# Tuning an antibody against a molybdopterin synthase sulfur carrier

The starting design was an antibody Fv that sat across two helical stretches of its target, the molybdopterin synthase sulfur carrier subunit from Teratosphaeriaceae. All structures and binding changes here were predicted by computer, not measured.

Target: MSAPKAPQGQFTLLYFASATSYTRKQHDFLPAPLPILELHDKLEKLYPGIVEKVLRSCAVTVNLDYVDLEEEASKGEKGLVIQPGDEVAIIPPSSSLPSAPLTRKSLSPPHLCVRSVDHDFIDQSLHVGAVK

Starting design: VH: QVQLVQSGAEVKKPGASVKVSCKASGYTVTIYFFHWVRQAPGQGLEWMGRIYFLYNVKKYAPRLQDRVTMTRDTSTSTVYMELSSLRSEDTAVYYCARYKSSTDNLHYWGQGTTVTVSS VL: DVVMTQSPLSLPVTLGQPASISCKSSQSLLDKNGKNSLNWFQQRPGQSPRRLIYEASNRDSGVPDRFSGSGSGTDFTLKISRVEAEDVGVYYCMQSLGDPNTFGQGTRLEIK

Predicted structure:
């Protein structure tokens, strides 16, 4: 089932897994336009602690396309701007037990996890639990 | 509320290096760009570069790229600018600044750090 | 590099009279969202710069409404409808669309 349509001038933000648990919501509607790099700040103001506890390890999609947040940071003000009517998703990594032989099921975004094929979250500088 | 507090004034000889600190106090400093801007005595403003704190992503002004390094320390919420091979024309006040987005009409500048390069 | 050119460079004004500062960029400052990445800063004597205007026309919080910005593309203007004594200082435009970010030369506003 698709997310509800956002009101005029807003975008839909979808939560999954640990992001749903932290926010206690399936979605939010937020004002657009919004530069992608300001998304974390908006969420931190709404849900104190969310950046460190959840978002640091999450991938982000805009209209089903993964966003390379490090590449967006290098662009400064030329970076991606979320537009009214866009659908944005917070995609937590695969969950796993720390002591299990498979430490975690990985959610591998095309833009981030392809570059971080060593399967240690560490090579992704912004994933929680990753090692450099 | 956010404040940017910079390290104190420095006097350096030509050829030395200087490292200026800018400590951010307040919430959520990890998710912002921090910029360095300098102003020589009686002159205008010159952008030196920026660092995105969370991802440690940097962009330097081409004129300074070979001599400037920007770093950050997540444990102290501090950004640093180091300028090497100092010359007399590097004498300036060095500012750190955090620019707010178009959805937030606030921005912050540090108090400035005077660096004097003289024999 | 985007070149930012301000005029005038020196602006003596009588208290209570209007002031106008021009800023021209060597390239369009329109971003992907149709917004102009043009900022205005005020630097009072002995102080750090302060942003007055962002996106060419939006006032920052706490900036008096006698300050207004206008323009698009390559031509921008900062206006002060009635100059007050505390408005003395140097005004800079800055583009933030391209890297490196670049400032205009500054306009020194003084009370004559």
């Amino acid at each position: 089932m698709s997310a509800p349509k956002a009101p005029q001038g807003q975008f839909t933000l979808l939560y999954f897994a640990s992001a749903t648990s932290y926010t206690r919501k399936q979605h939010d509607f937020l004002p657009a336009p919004l530069p992608i790099l300001e998304l974390h700040d908006k969420l931190e103001k709404l849900y104190p602690g969310i950046v460190e506890k959840v978002l640091r390890s999450c991938a982000v999609t805009v209209n089903l396309d993964y966003v390379d947040l490090e590449e967006e940071a290098s662009k400064g003000e030329k970076g991606l701007v979320i537009q009214p009517g866009d659908e944005v998703a917070i995609i937590p990594p695969s969950s796993s037990l720390p002591s299990a032989p498979l430490t975690r099921k990985s959610l591998s975004p095309p833009h981030l996890c392809v570059r971080s094929v060593d399967h240690d979250f560490i090579d992704q500088s912004l994933h929680v639990g990753a090692v450099k | 509320q956010v404040q940017l507090v910079q390290s104190g004034a420095e006097v350096k000889k030509p050829g030395a290096s200087v490292k200026v600190s800018c400590k951010a106090s307040g919430y959520t400093v990890t998710i912002y760009f921090f910029h360095w801007v300098r102003q020589a005595p009686g002159q205008g403003l010159e952008w030196m570069g920026r660092i995105y704190f969370l991802y440690n992503v940097k962009k330097y002004a081409p004129r300074l790229q070979d001599r400037v390094t920007m770093t950050r320390d997540t444990s102290t919420s501090t950004v640093y600018m180091e300028l090497s091979s100092l010359r007399s024309e590097d004498t300036a006040v060095y500012y750190c600044a955090r620019y707010k987005s178009s959805t937030d009409n606030l921005h912050y500048w540090g108090q400035g750090t005077t660096v004097t390069v003289s024999s | 590099d985007v070149v930012m050119t301000q005029s005038p460079l020196s602006l003596p004004v009588t208290l209570g009279q209007p002031a106008s500062i021009s800023c021209k960029s060597s390239q369009s400052l329109l971003d992907k969202n149709g917004k102009n990445s043009l900022n205005w800063f005020q630097q009072r004597p002995g102080q750090s710069p302060r942003r007055l205007i962002y996106e060419a026309s939006n006032r920052d919080s706490g900036v008096p409404d006698r300050f207004s910005g206008s323009g698009s593309g390559t031509d921008f203007t900062l206006k002060i409808s009635r100059v007050e004594a505390e408005d003395v200082g140097v005004y800079y435009c800055m583009q933030s669309l391209g890297d490196p970010n670049t400032f205009g030369q500054g306009t020194r506003l003084e009370i004559k």

Residues are numbered sequentially along each chain, rather than by an antibody scheme.

Heavy-chain Ile31 and Tyr32 lay against target Asp41 on the first helix, with heavy-chain Ser101 beside target Glu38. Heavy-chain Phe33 and Tyr52 bridged the helices, each touching target Leu37 and Ala73, while heavy-chain Arg50, Tyr55 and Val57 lined the second helix. The light chain met the loop that follows, around target Glu77 and Lys78.

A script chose the mutations, applying each step to the running best.

## Step 1: heavy-chain F33S

Taken on its own, F33S was predicted to disfavor binding strongly. The phenylalanine ring had covered target Leu37 and Ala73, and with serine the antibody could not be placed reliably. A small polar side chain probably left that hydrophobic patch uncovered. The starting design was kept.

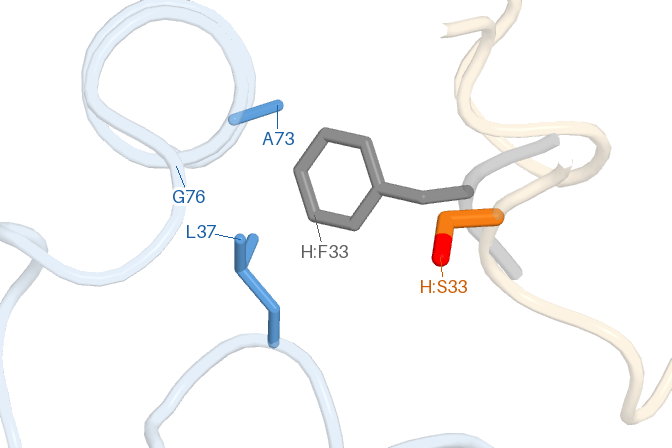
Heavy-chain F33S, with the old side chain in gray, the new one in orange, and target Leu37, Ala73 and Gly76 in blue. Only one of the repeated predictions is pictured each time, with dashes for its possible hydrogen bonds; the discussion ignores those that don't recur across predictions.

## Step 2: heavy-chain I31S/T103L and light-chain S37Y

As a result of I31S/T103L and S37Y, predicted affinity increased, giving a new running best. Light-chain Ser37 had only grazed target Glu77, whereas tyrosine lay against both Glu77 and Lys78, whose long carbon stems can support a ring.

Heavy-chain Ser31 kept contact with target Asp41 but not His40, and heavy-chain Leu103 found no steady partner. In the light chain, Leu97 gained a backbone hydrogen bond to the target while Lys32 and Asn33 each lost a hydrogen bond. The tyrosine is a plausible contributor, but the three mutations were not separated.

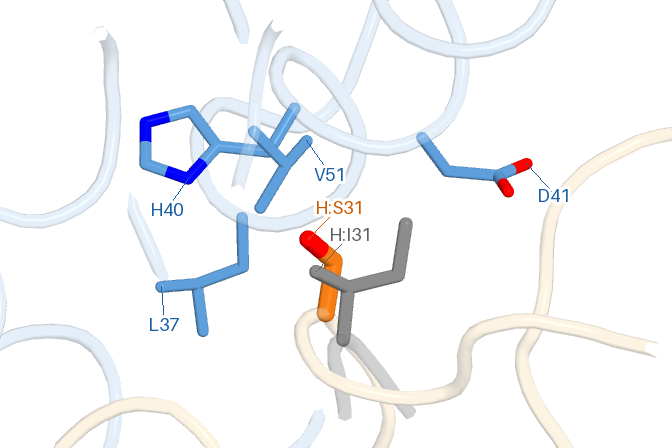
Heavy-chain I31S beside target Leu37, His40 and Asp41.

## Step 3: heavy-chain Y52H and light-chain L97F

Following Y52H and L97F, the antibody was expected to bind about as tightly as the running best, which stayed in place. Histidine kept the tyrosine's contact with target Ala73 but lost its packing and hydrogen bond at Leu37. Heavy-chain Ser31 and Tyr55 picked up contacts there, and the new phenylalanine rested on target Lys78. The gains and losses may have cancelled.

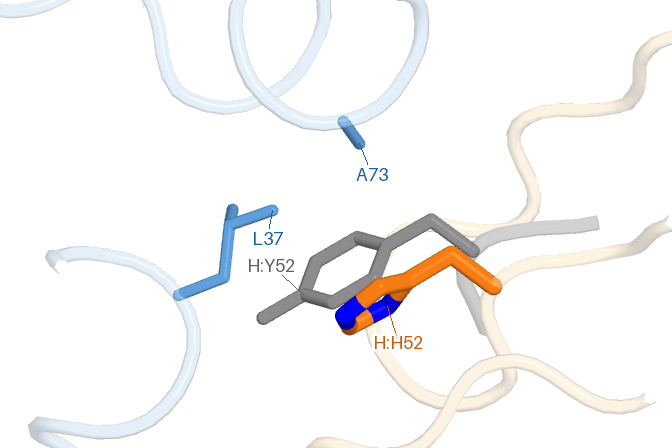
Heavy-chain Y52H with target Leu37 and Ala73.

## Step 4: heavy-chain S31R/S101R

Under S31R/S101R, the modelled interface became stronger, and both mutations were carried forward. The serines had touched target Asp41 and, faintly, Glu38. Both arginines formed salt bridges to Asp41, with Arg31 also leaning on target His40 and Arg101 on target Glu38. Long, positive side chains seem well suited to this acidic helix face. The antibody also shifted, bringing heavy-chain Leu103 onto target Glu38 while losing two hydrogen bonds elsewhere.

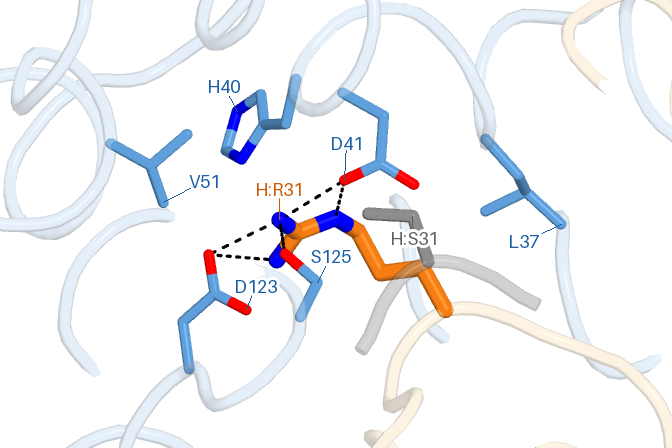
Heavy-chain S31R near target Leu37, His40 and Asp41.

## Step 5: light-chain Y37E

Introduced into this antibody, Y37E was a large setback for predicted binding and was dropped. The tyrosine's packing against target Glu77 and Lys78 vanished, the pose moved, and light-chain Ser96 lost its hydrogen bond to Glu77. Removing the ring and placing a negative charge near a target glutamate may both have hurt.

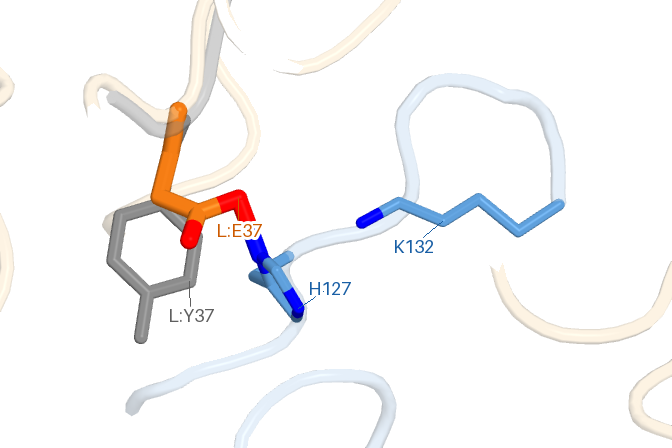
Light-chain Y37E, with the old binder laid onto the new pose and target His127 and Lys132 drawn.

## Step 6: heavy-chain D104E

By itself, D104E appeared to disfavor binding sharply in the prediction, so aspartate stayed. It had no steady target contact in the running best, and glutamate merely brushed target Lys45. Yet the antibody moved, and heavy-chain Arg101 lost its hold on target Glu38 and Asp41. One extra methylene may have disturbed the third heavy-chain binding loop.

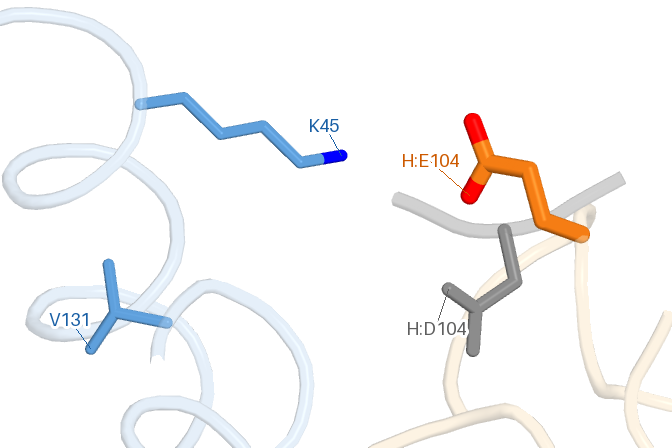
Heavy-chain D104E with target Lys45 and Val131.

## Step 7: heavy-chain T30I and light-chain S96A

With T30I and S96A, computed affinity decreased, and neither was kept. Heavy-chain position 30 had no lasting target contact before or after. Alanine still touched target Glu77 but lacked the hydroxyl for serine's hydrogen bond. That loss is the likelier cause, although the paired mutation and a shifted pose leave doubt.

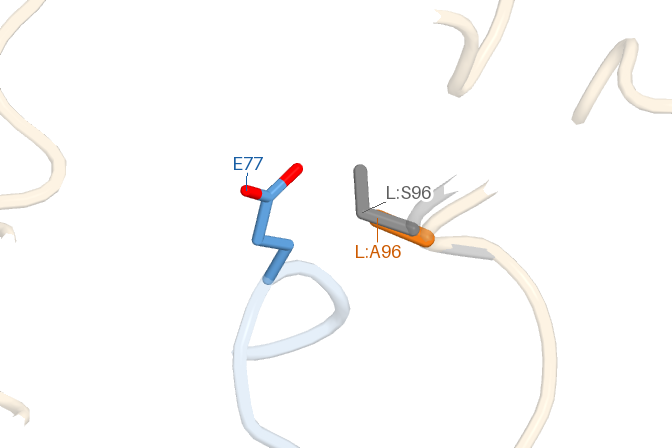
Light-chain S96A beside target Glu77.

## Step 8: light-chain L97V

Following L97V, the antibody was predicted to bind far less tightly, and leucine was retained. Leucine had rested against target Lys78, which valine hardly reached in the altered pose. Both are hydrophobic, so reach probably mattered, consistent with the larger phenylalanine being tolerated in step 3.

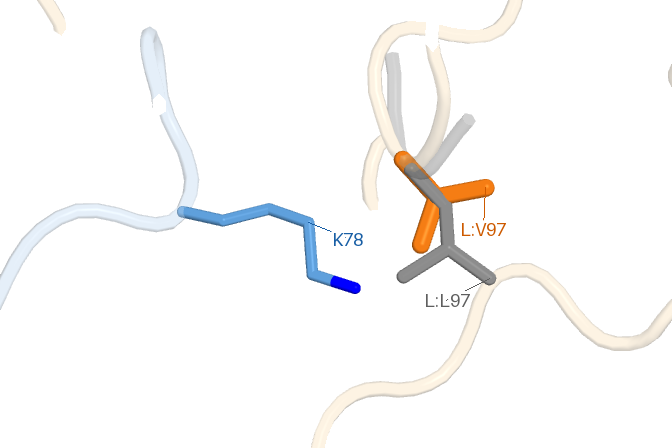
Light-chain L97V next to target Lys78.

## Step 9: heavy-chain R31S

Under R31S, the predicted interface became weaker, so arginine stayed. Serine still touched target His40 and Asp41, but a hydrogen bond to the Asp41 backbone replaced the salt bridge. As the pose shifted, heavy-chain Arg101 lost its bridge too, and new contacts from heavy-chain Thr30 and Tyr32 did not compensate. This reversal indicates that Arg31 contributed in step 4.

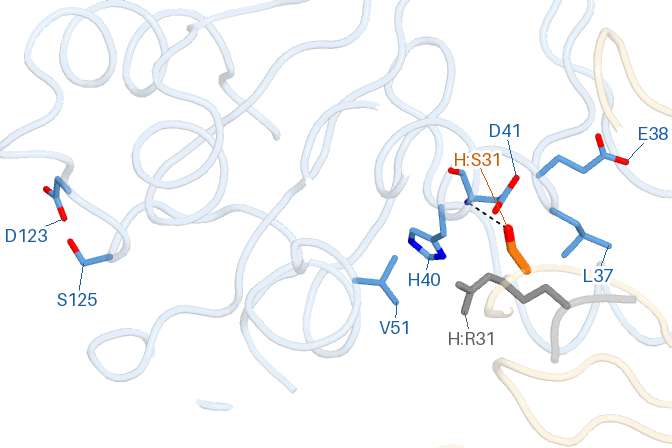
Heavy-chain R31S with target Glu38, His40 and Asp41.

## Step 10: heavy-chain R31I/L54G/L106F

Introduced together, R31I/L54G/L106F were a setback for modelled binding and were discarded. Isoleucine lay against target Glu38 and Asp41 but could not pair with their charges, and both salt bridges to Asp41 disappeared as the antibody moved. Heavy-chain positions 54 and 106 made no steady target contact in either form, though indirect effects remain possible.

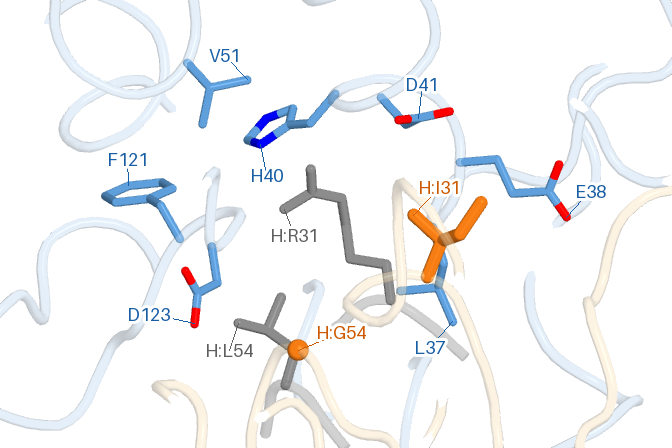
Heavy-chain R31I/L54G with target residues including Glu38, His40 and Asp41.

## Step 11: heavy-chain S102Y

Taken on its own, S102Y was predicted to favor binding, and it joined the running best. Serine had hydrogen-bonded to target Glu38 through both backbone and side chain. Tyrosine kept the backbone bond, spread over target Pro33, Leu34 and Pro35, and hydrogen-bonded to the Pro33 backbone. Aromatic rings pack well against proline, which probably explains the gain.

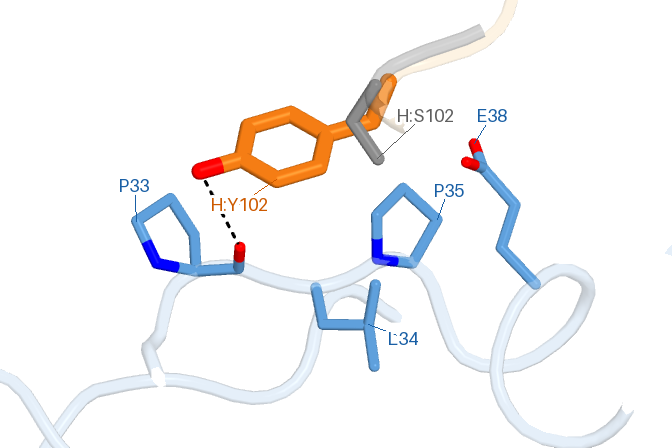
Heavy-chain S102Y with target Pro33, Leu34, Pro35 and Glu38.

## Step 12: heavy-chain F33S/Y52I/Y102H

As a result of F33S/Y52I/Y102H, predicted affinity fell steeply, and the running best stood. Two of the replaced rings had covered target Leu37 and Ala73, and the third the target's proline loop. No dependable pose emerged. F33S had done similar damage alone, so little can be inferred about its companions.

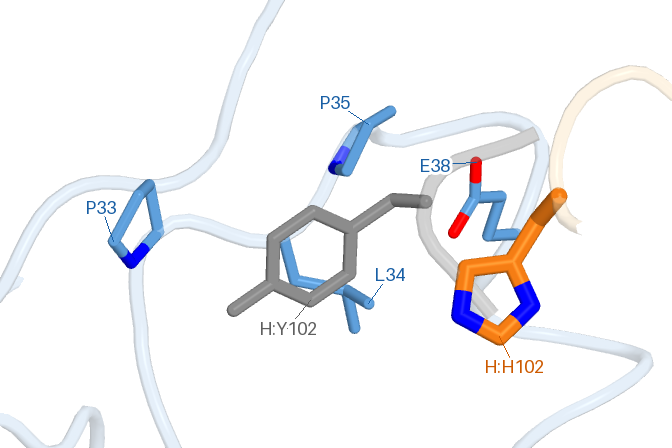
Heavy-chain Y102H near target Pro33, Leu34, Pro35 and Glu38.

## Step 13: heavy-chain Y55H/V57K

Following Y55H/V57K, the antibody was expected to bind much less tightly, and the pair was dropped. Tyrosine had lain on target Leu69 and Glu70, and valine on Ala73 and Ser74. The variant had no convincing placement. A smaller ring or a long, charged lysine may have fitted this helix poorly.

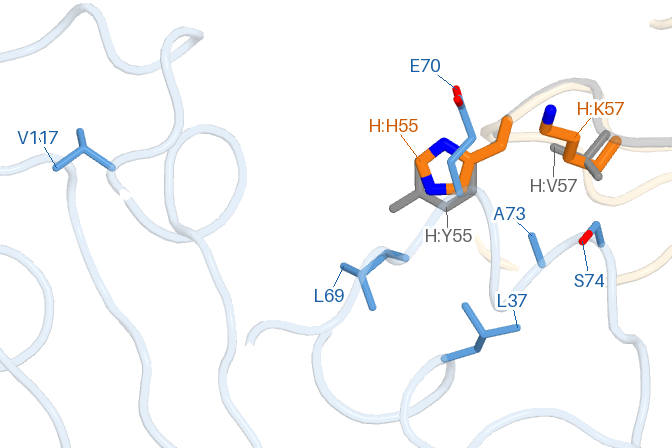
Heavy-chain Y55H/V57K with target Leu69, Glu70, Ala73 and Ser74.

## Step 14: heavy-chain R31S

Under R31S, now with heavy-chain Tyr102 present, the computed interface became far weaker, and arginine was retained. Serine hydrogen-bonded to target Asp41 but gave up the salt bridge and the packing on His40. A neutral hydrogen bond again seemed a poor substitute for arginine's charge and reach.

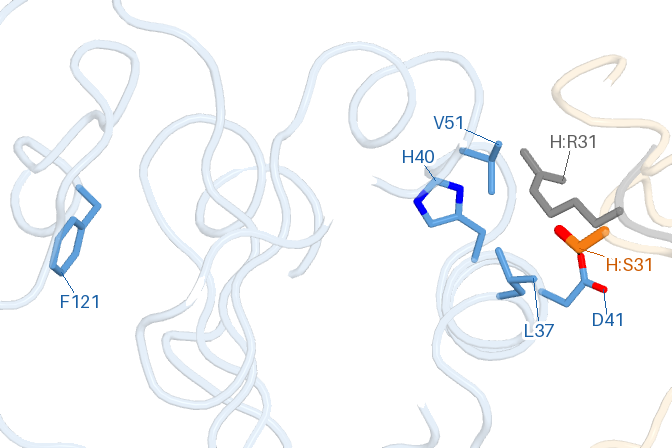
Heavy-chain R31S beside target Leu37, His40 and Asp41.

## Step 15: heavy-chain Y52W/Y55I and light-chain L97D

Introduced into the running best, Y52W/Y55I and L97D were a major setback for predicted binding and were not kept. The tyrosines had covered target Leu37, Leu69, Glu70 and Ala73, and the leucine had met Lys78. Aspartate could in principle pair with that lysine, but without a reliable pose the contacts cannot identify the cause.

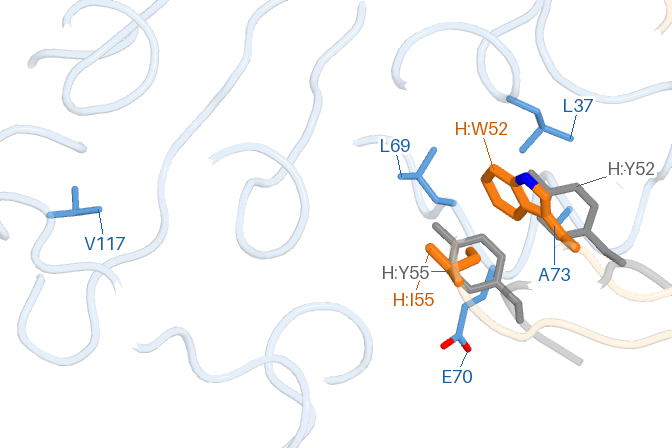
Heavy-chain Y52W/Y55I with target Leu37, Leu69, Glu70 and Ala73.

## Step 16: heavy-chain R50L/L54W/V57Y

Taken together, R50L/L54W/V57Y were predicted to disfavor binding heavily and were set aside. Arginine had hydrogen-bonded to the backbone of target Ser74, which a leucine side chain cannot do. Valine had sat against target Ala73 and Ser74, where tyrosine may be too bulky, while heavy-chain Leu54 had no steady partner. The new placement was too uncertain to check these ideas.

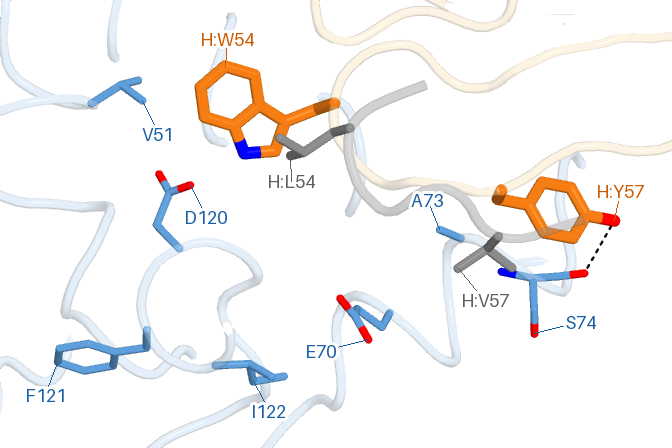
Heavy-chain L54W/V57Y with target residues including Glu70, Ala73 and Ser74.

## Step 17: heavy-chain T28E/V57A/Y102G

As a result of T28E/V57A/Y102G, modelled affinity dropped sharply, leaving the running best unchanged. Heavy-chain position 28 still made no steady contact, and alanine kept valine's contacts with target Ala73 and Ser74. Glycine, however, only skimmed target Pro35. The pose shifted, and heavy-chain Lys100 replaced Arg101 in bridging to target Asp41. Losing the tyrosine ring is the most visible explanation, though it was not isolated.

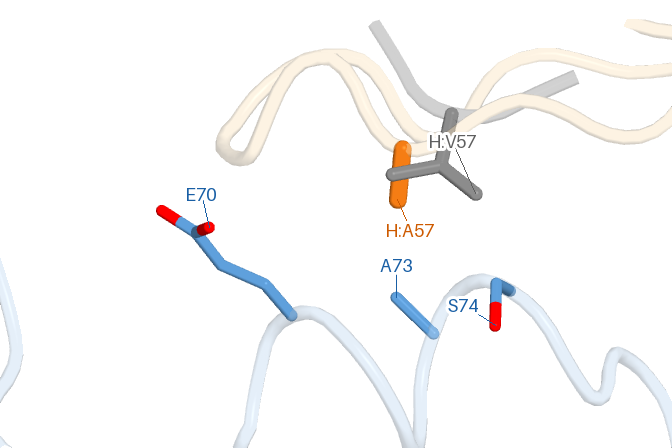
Heavy-chain V57A beside target Glu70, Ala73 and Ser74.

## What this target wants from a binder

The best design came from step 11, and its predicted binding was far better than the starting design's. It carried heavy-chain I31R/S101R/S102Y/T103L and light-chain S37Y.

Final design: VH: QVQLVQSGAEVKKPGASVKVSCKASGYTVTRYFFHWVRQAPGQGLEWMGRIYFLYNVKKYAPRLQDRVTMTRDTSTSTVYMELSSLRSEDTAVYYCARYKRYLDNLHYWGQGTTVTVSS VL: DVVMTQSPLSLPVTLGQPASISCKSSQSLLDKNGKNYLNWFQQRPGQSPRRLIYEASNRDSGVPDRFSGSGSGTDFTLKISRVEAEDVGVYYCMQSLGDPNTFGQGTRLEIK

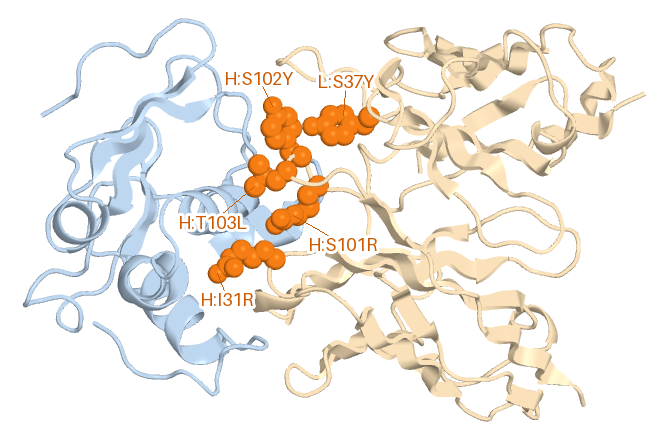
The final complex, with the target in pale blue, the binder in pale orange and side chains that differ from the start as orange spheres.

The predictions favor long, positive side chains facing target Asp41, supplied by heavy-chain Arg31 and Arg101, with the clearest evidence for Arg31. Nearby, they favor tyrosine at heavy-chain position 102 over target Pro33 to Pro35, accompanied by heavy-chain Leu103 against the adjoining helix.

At the center, they favor keeping aromatic rings at heavy-chain Phe33 and Tyr52 over target Leu37 and Ala73. Heavy-chain Arg50, Tyr55 and Val57 held the second helix, although they were only tested in combinations. Around target Glu77 and Lys78, the preferred light chain offered a ring at 37, a hydroxyl at 96 and a hydrophobic side chain with enough reach at 97.

The predictions argue against shrinking these packing residues, removing the charge at heavy-chain 31, or putting an acid at light-chain 37. They also warn against assuming that conservative mutations are safe, since heavy-chain D104E and light-chain L97V each caused a large loss in predicted binding.